# Editing a minibinder against 3-hydroxyacyl-CoA dehydrogenase

The target is a 3-hydroxyacyl-CoA dehydrogenase from leotiomyceta.

Target sequence: MAHFKPDESTFSRLKNAVVVISGAATGIGAATVKTLAKHGAKVVLGDINTEAAEKLCKEHPGLHFVQCDVTKYDDIYKLFKTAYDQHGRVDHAVSCAGIFEKGNWFDPKLTIDSVGKNSGDLQVLDVNVIGTLHFARIAAVFLREGKKAGEDKSLVLLSSVNAFRESPGLFIYQTGKHAVQGTLRSSRKPLYERDGIRVNAVCPGVTDTEMTKGIIGAFRDHGLFWQPGEAVGNVIVALQADSSIVGKAYYIEGGDAWEYEDSFYAMQPQWLGEEGTRRMRVNAEAVNRGVLTPKDD

Starting binder: SEELTYDELVERQKDIAEDLFDERGVDEGDRDEWFNFVKFFAFMIAEAPDMSSDETLELFYKMMSNFLDVQLGN

Here is the predicted structure of the unmutated complex.
Amino acid sequence: MAHFKPDESTFSRLKNAVVVISGAATGIGAATVKTLAKHGAKVVLGDINTEAAEKLCKEHPGLHFVQCDVTKYDDIYKLFKTAYDQHGRVDHAVSCAGIFEKGNWFDPKLTIDSVGKNSGDLQVLDVNVIGTLHFARIAAVFLREGKKAGEDKSLVLLSSVNAFRESPGLFIYQTGKHAVQGTLRSSRKPLYERDGIRVNAVCPGVTDTEMTKGIIGAFRDHGLFWQPGEAVGNVIVALQADSSIVGKAYYIEGGDAWEYEDSFYAMQPQWLGEEGTRRMRVNAEAVNRGVLTPKDD
Amino acid sequence: SEELTYDELVERQKDIAEDLFDERGVDEGDRDEWFNFVKFFAFMIAEAPDMSSDETLELFYKMMSNFLDVQLGN
Repeated sequence: MAHFKPDESTFSRLKNAVVVISGAATGIGAATVKTLAKHGAKVVLGDINTEAAEKLCKEHPGLHFVQCDVTKYDDIYKLFKTAYDQHGRVDHAVSCAGIFEKGNWFDPKLTIDSVGKNSGDLQVLDVNVIGTLHFARIAAVFLREGKKAGEDKSLVLLSSVNAFRESPGLFIYQTGKHAVQGTLRSSRKPLYERDGIRVNAVCPGVTDTEMTKGIIGAFRDHGLFWQPGEAVGNVIVALQADSSIVGKAYYIEGGDAWEYEDSFYAMQPQWLGEEGTRRMRVNAEAVNRGVLTPKDD
Repeated sequence: SEELTYDELVERQKDIAEDLFDERGVDEGDRDEWFNFVKFFAFMIAEAPDMSSDETLELFYKMMSNFLDVQLGN
């Protein structure tokens, strides 16, 4: 059964755990931080929104804010370095920074002349893709530093239902969230096998945040699914608290969560048939064993 | 009456949003992002019940107005 229910009784396992979170001043990140603080974790949070972050720190003692623009590599490094200098370790990292669609990438008013004049604005990818890759790269180094056998270390990525479900009109945003899903799929095995770092993702639908608050009522009034930020935050914390969860992604809609990755691969025979699945898995197994990098004998 | 195309709806929604932005004194730097945000969710809602063009425009107006009330602290 893919249905996943966070078990809050496990959250106490995060007491004194050192957690680094980007995009944490508002929305899903803030909900996550509040839950972590409630259970005694040591949280160093990064965001560009200084006012919101300082308000959060006043309301929840034990938080430490570092101003961090995830499009600036040095800011991400400083965020992790601050946590490491303060606590001597980093146990969990959560990449929650993200922005929504800007512009109209396939504007029907574009002409041969106008499309030749500029390459458009890809800031959404700078934040959502490049920022995530940089965060994950830096996180992996700090998470493995000083790690002893049996210690639990994890990285959680914020993807989206838009890594799975078609959303026409979200030309750049949806592309970016597929890339975040690709980050999970490309990193989860090597980071776990080499360094014991668990990489997981959350893939939420419409979530009540400071940005969406003005539109949530319309969803409720029209019988569409939405969820409080805490529903997503509780899944993130549960993934951190459960050392048995490795390389998974959780689709979260209407406040409930489902594991997506295992189900996706299990269902491949339904879509590819027996032979298509066999061919895909034969090559995937060979890559995993390193057959494509022959050994000199 | 005839239904509007997607592009005609977007142009009408942009006119609605710019009027609201002017009335509320919204910073120029926020307008594009906030318009696209509300536009997307209004269309998402309108597709679920298969709304008419008039209903879609009214929904957008209400959603944009309420979004601005929340974002501007009114």

Every structure and binding outcome here is a computed prediction, not a measurement.

## 1. p.Asp7Gln/p.Phe37Tyr/p.Met44Lys/p.Ile45Phe

Q: Do these edits disrupt the binder's association with the target?

A: Yes, predicted association is severely disrupted, with no reliable pose. In the starting design, which remains the incumbent, helix 2 sets Phe37 against target Phe100, Met211 and Thr212, while Met44 and Ile45 meet target Phe219. Added polarity, charge or bulk may suit these largely nonpolar contacts poorly. Asp7, on helix 1, only grazes target Pro108.

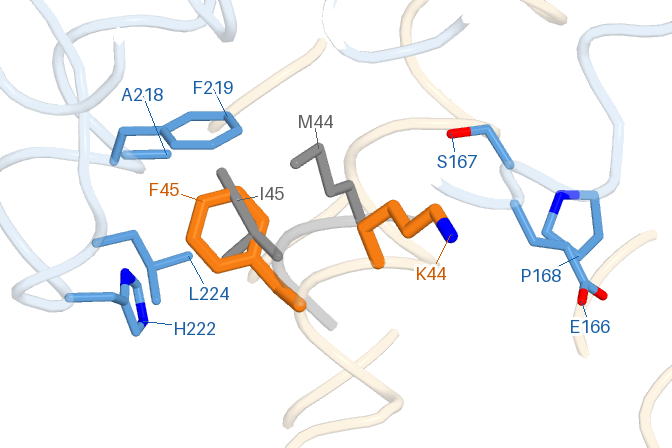
Binder edits p.Met44Lys/p.Ile45Phe near target Pro168, Phe219 and Leu224, with old side chains gray, new ones orange and target residues blue. Here and below, any dashes link polar atoms that lie close in one sampled model; the text goes by what most predictions agree on, which may be fewer bonds.

## 2. p.Asp32Asn/p.Ile45Met/p.Asn66Tyr/p.Gln71Met

Q: Does this variant enhance binding?

A: No, it sharply reduces predicted binding and cannot be placed with confidence. The incumbent's Asp32, Asn66 and Gln71 hydrogen-bond to the backbone of target Gly103, Gly214 and Glu210, respectively. Disturbing these polar anchors may hurt, but binder Ile45 changes too.

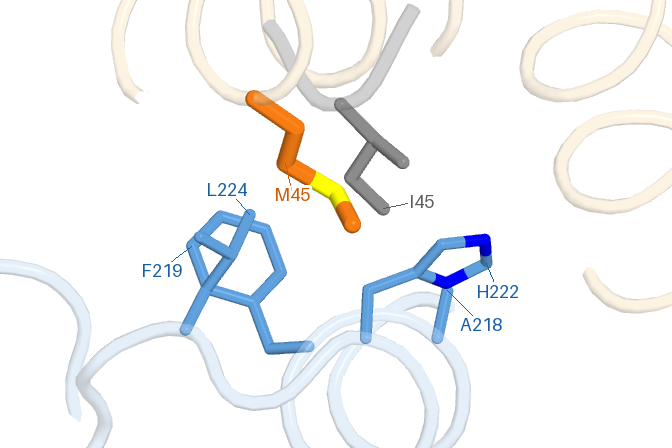
Binder edit p.Ile45Met beside target Ala218, Phe219, His222 and Leu224.

## 3. p.Ile45Leu/p.Phe67Asp

Q: How does this variant bind compared with the incumbent?

A: It is predicted to bind far more weakly, and its pose is uncertain. Binder Ile45 nestles among target Ala218, Phe219, His222 and Leu224, while Phe67 on helix 3 covers target Met211. Putting a charge at that greasy contact looks harsher than rebranching isoleucine, though neither edit is tested alone.

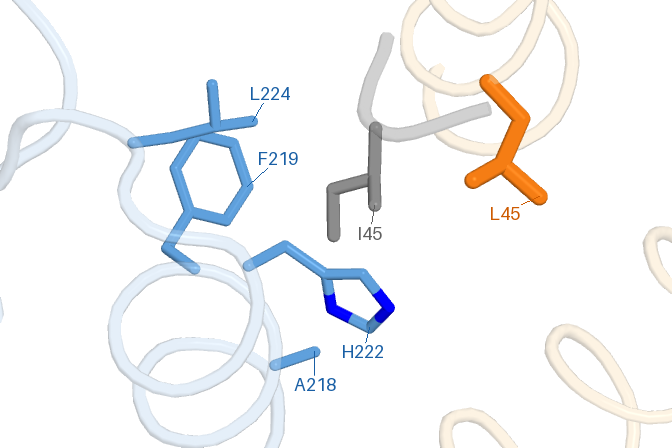
Binder edit p.Ile45Leu, overlaid on the earlier pose, with target Ala218, Phe219, His222 and Leu224.

## 4. p.Glu33Leu/p.Asn36Thr/p.Phe40Val/p.Met44Val

Q: Does this variant weaken or strengthen association?

A: It greatly weakens predicted association, leaving no trustworthy pose. The incumbent's Glu33 rests on target Lys102, Asn36 skims the same loop, Phe40 meets target Phe100, Ser167 and Leu170, and Met44 reaches target Phe219. Valine and threonine are short and beta-branched, so they may sacrifice both reach and stability in helix 2.

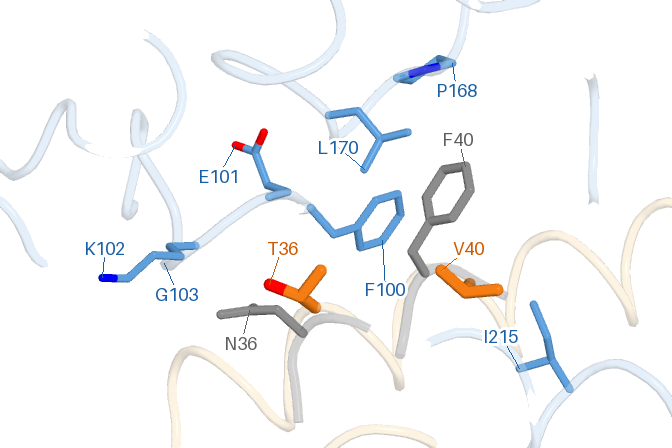
Binder edits p.Asn36Thr/p.Phe40Val near target Phe100, Glu101 and Leu170.

## 5. p.Lys39Arg

Q: Can this edit be regarded as beneficial for engaging the target?

A: Yes, it is predicted to be beneficial and is carried forward. Lys39 on binder helix 2 has no lasting partner, whereas arginine, also positive, just brushes target Asn104. Binder Asp32 meanwhile loses its hydrogen bond to target Gly103. These contacts do not explain the gain.

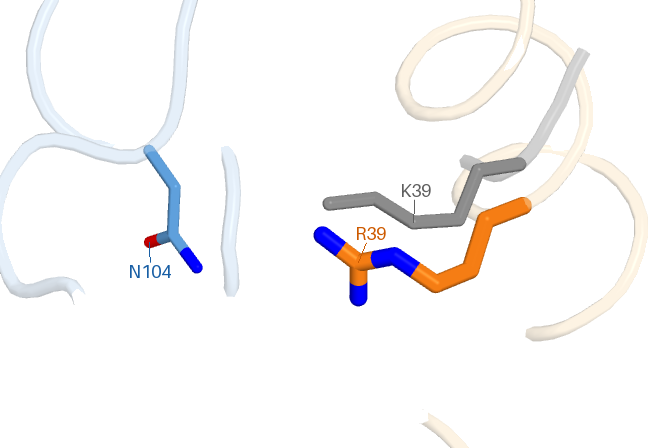
Binder edit p.Lys39Arg beside target Asn104.

## 6. p.Phe40His/p.Pro49Ile

Q: Does this pair disrupt association?

A: No, predicted association is promoted, and both edits join the incumbent. Binder His40 keeps a ring against target Phe100 and Leu170 but gives up Ser167. Ile49 reaches target His222, where proline had no stable contact, and may also suit helix 2 better. Binder Asp32 regains its hydrogen bond, and Phe67 picks up target Ile215. Either edit could be responsible.

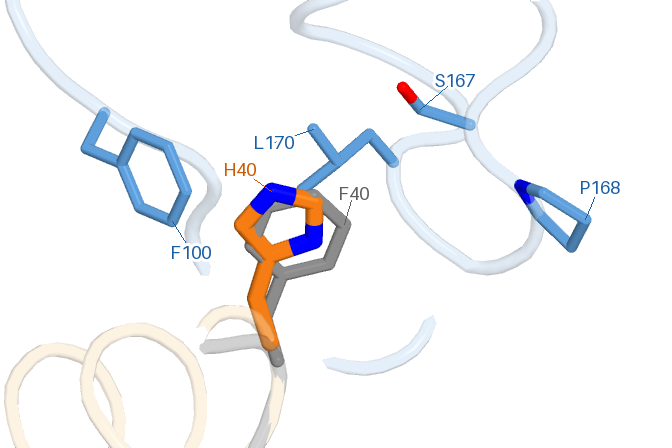
Binder edit p.Phe40His among target Phe100, Ser167, Pro168 and Leu170.

## 7. p.Phe41His

Q: Does this variant enhance binding?

A: No, it reduces predicted binding. Phe41 on binder helix 2 sits in a hydrophobic cluster of target Phe100, Val206, Ile215 and Phe219. The smaller, more polar histidine keeps only the last two, and binder Met51 loses target His222. New contacts from binder Asp32 and Glu33 apparently fail to compensate.

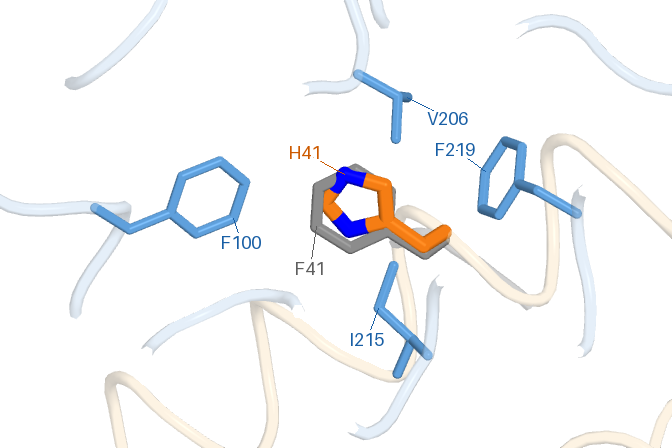
Binder edit p.Phe41His with target Phe100, Val206, Ile215 and Phe219.

## 8. p.Glu11Ser/p.Phe37His

Q: How does this variant's binding compare with the incumbent's?

A: Modelled binding is weaker. Uncharged Ser11 on binder helix 1 loses the salt bridge to target Lys109. His37 keeps target Phe100 and Met211, trading contact with Thr212 for a hydrogen bond to the Met211 backbone. Binder Asn66 and Val70 both release target Gly214. Any of these losses could contribute.

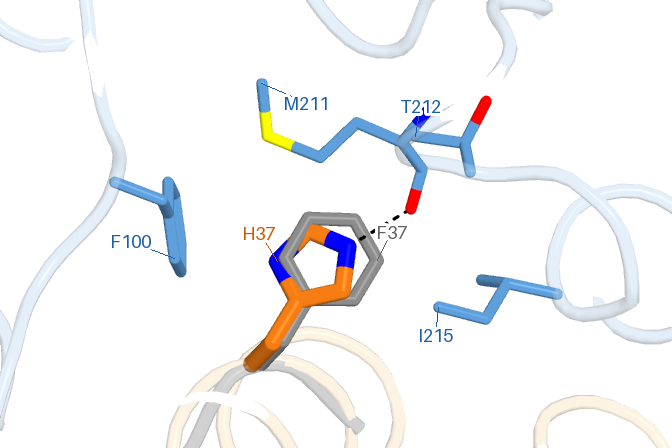
Binder edit p.Phe37His near target Phe100, Met211, Thr212 and Ile215.

## 9. p.Asp7Trp

Q: Does this variant weaken or strengthen association?

A: Neither: predicted binding is about the same, so the incumbent stays. Asp7 on binder helix 1 has no persistent contact, while tryptophan lays its broad ring against target Pro108 and Phe171. The added contact brings no clear advantage here.

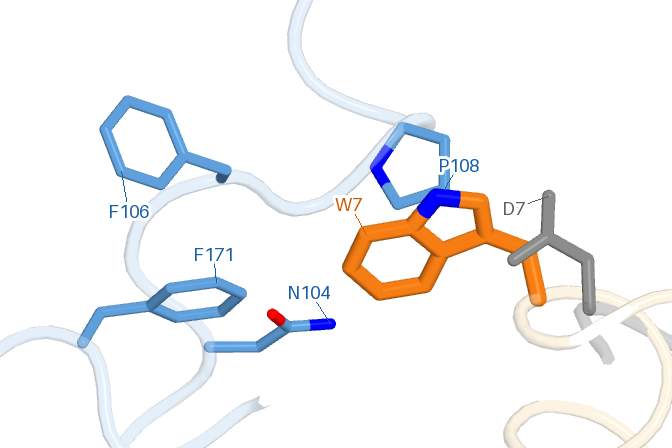
Binder edit p.Asp7Trp with target Asn104, Phe106, Pro108 and Phe171.

## 10. p.Asp7Trp/p.Phe37Leu/p.Phe41His/p.Met44Gln

Q: Is this combination beneficial for engaging the target?

A: Yes, it improves predicted binding, and all four edits are carried forward. Binder Trp7 now meets target Asn104 and Phe106 as well as Pro108 and Phe171. Its neighbour Tyr6 settles against target Pro168 and hydrogen-bonds to the Gly169 backbone.

On helix 2, Leu37 keeps target Phe100 and Met211 and exchanges Thr212 for Ile215. Binder His41 again holds only target Ile215 and Phe219, and Gln44 preserves methionine's contact with Phe219. Binder Val70 loses target Lys213.

Alone, p.Asp7Trp is neutral and p.Phe41His unfavorable, so context seems to matter. Perhaps the reshaped helix 2 lets helix 1 sit closer, but no single edit earns the credit.

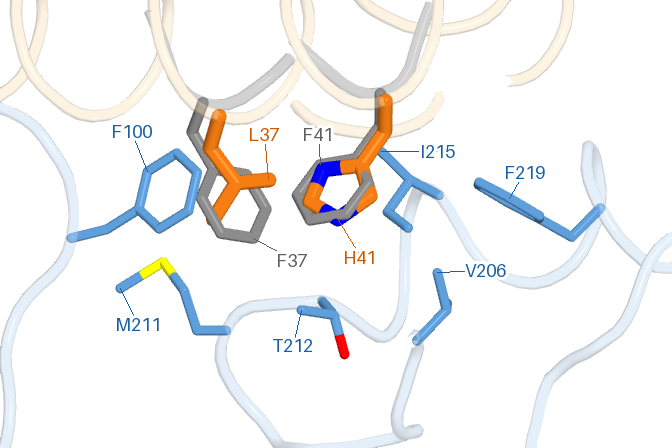
Binder edits p.Phe37Leu/p.Phe41His among target Phe100, Met211, Ile215 and Phe219.

## 11. p.Glu33Lys/p.Ile45Gly/p.Met51Ile/p.Val70Phe

Q: Do these edits disrupt association?

A: Yes, predicted association is badly disrupted, and no dependable pose emerges. Glycine removes the binder side chain that spans target Ala218, Phe219, His222 and Leu224, and may loosen helix 2. Lys33 could repel target Lys102, which glutamate contacts. The other edits reshape side chains touching target His222 and Gly214, so the cause remains unresolved.

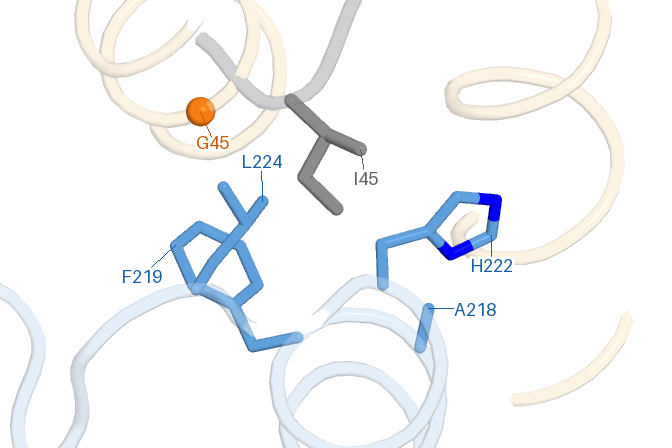
Binder edit p.Ile45Gly beside target Ala218, Phe219, His222 and Leu224.

## 12. p.Tyr6Gln

Q: Does this variant enhance binding?

A: No, predicted binding falls. Glutamine keeps neither tyrosine's contact with target Pro168 nor its hydrogen bond to Gly169. Binder Trp7 also loses target Asn104, Phe106 and Phe171, suggesting that the tyrosine ring helps seat this stretch of helix 1.

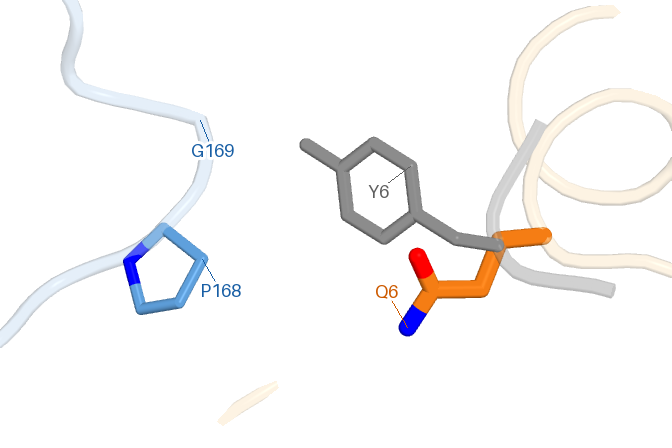
Binder edit p.Tyr6Gln near target Pro168 and Gly169.

## 13. p.Asn36Val/p.Phe67Ser

Q: How does this variant bind relative to the incumbent?

A: It is expected to bind more weakly. Binder Asn36 hydrogen-bonds to the backbone of target Glu101 and Gly103; valine, lacking an amide, merely rests against target Phe100 and Glu101. Small Ser67 touches target Gly214 instead of the hydrophobic Met211 and Ile215. Binder Tyr6 also disengages. Both polar and nonpolar losses may matter.

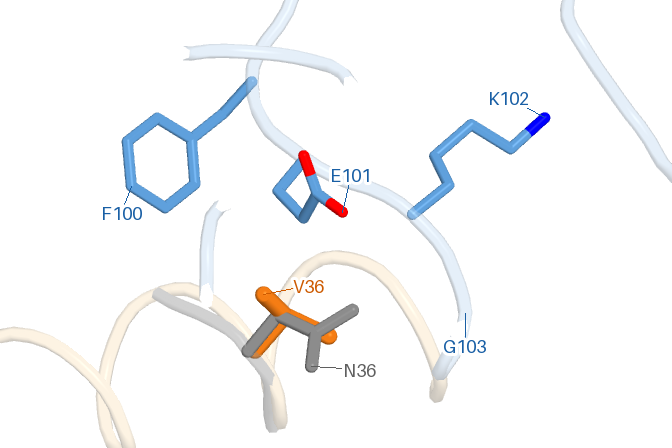
Binder edit p.Asn36Val along target Phe100, Glu101, Lys102 and Gly103.

## 14. p.Gln44Pro

Q: Does this variant weaken or strengthen association?

A: It weakens modelled association. Proline loses glutamine's contact with target Phe219 and, lacking a backbone NH, may distort helix 2. That would fit the wider changes: binder His40 and His41 gain contacts, while Tyr6 loses its grip and Trp7 leaves target Asn104.

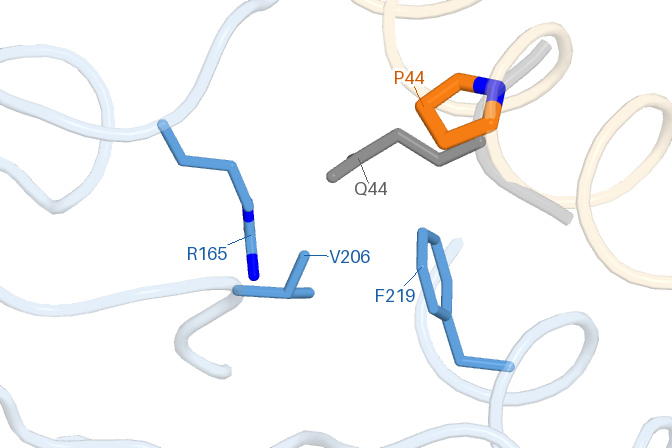
Binder edit p.Gln44Pro near target Arg165, Val206 and Phe219.

## 15. p.Ser65Lys

Q: Can this edit be regarded as beneficial?

A: No, it is predicted to be inconsequential and is not kept. Neither side chain at this helix 3 position steadily touches the target, probably explaining why extra length and charge matter little.

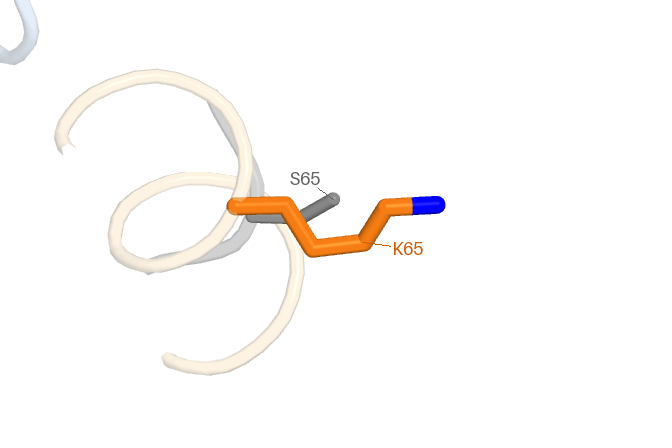
Binder edit p.Ser65Lys, with no target residue close enough to draw.

## 16. p.Asp32Glu

Q: Does this edit disrupt association?

A: No, predicted association is essentially unaffected, and the incumbent stays. Both acidic side chains contact target Lys102 and hydrogen-bond to the Gly103 backbone. The longer glutamate adds packing against Gly103 but seems to do much the same job.

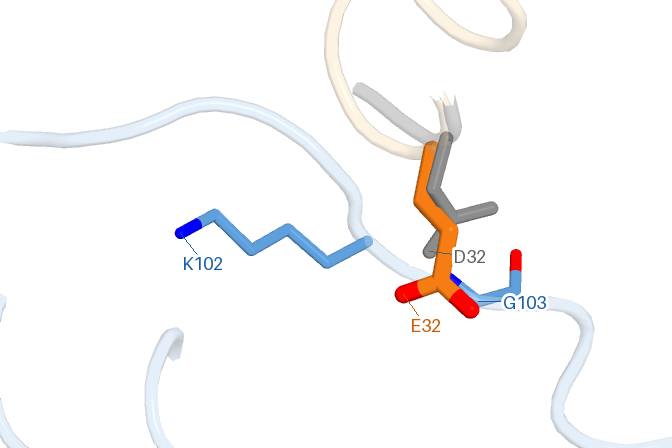
Binder edit p.Asp32Glu beside target Lys102 and Gly103.

## What the target wants

The best design is variant 10, predicted to bind far better than the start. It carries p.Asp7Trp/p.Phe37Leu/p.Lys39Arg/p.Phe40His/p.Phe41His/p.Met44Gln/p.Pro49Ile.

Final binder: SEELTYWELVERQKDIAEDLFDERGVDEGDRDEWFNLVRHHAFQIAEAIDMSSDETLELFYKMMSNFLDVQLGN

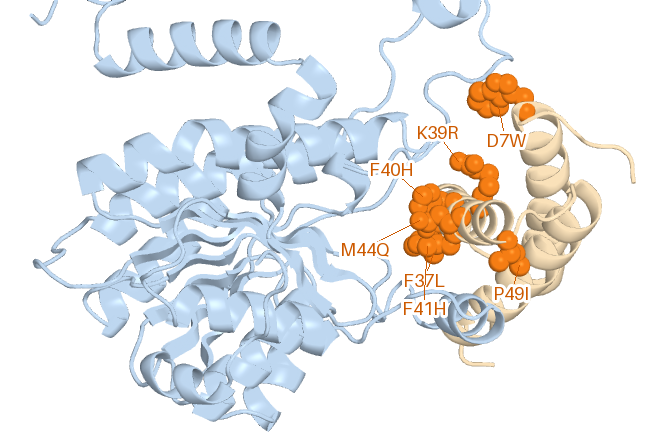
The final complex, with the target pale blue, the binder pale orange and side chains that differ from the start as orange spheres.

On binder helix 1, the predictions favor aromatic Tyr6 and Trp7 together against the target loops around Pro168 and Pro108.

Helix 2 carries the core. The favored combination has hydrophobic Leu37 and the His40 ring against target Phe100, His41 and Gln44 against target Phe219, and nonpolar Ile45 and Ile49 by target His222. Binder Arg39 is preferred to lysine for unclear reasons. Helix 3 adds hydrophobic Met63 and Phe67 over target Ile215, while the binder's polar Asp32, Glu33, Asn36, Asn66 and Gln71 hydrogen-bond to target backbone.

The predictions argue against proline at binder position 44, glutamine at 6, and histidine at 41 without its accompanying edits. Ile45 and Phe67 also look worth keeping: every variant replacing either fares worse, although each carries other edits too.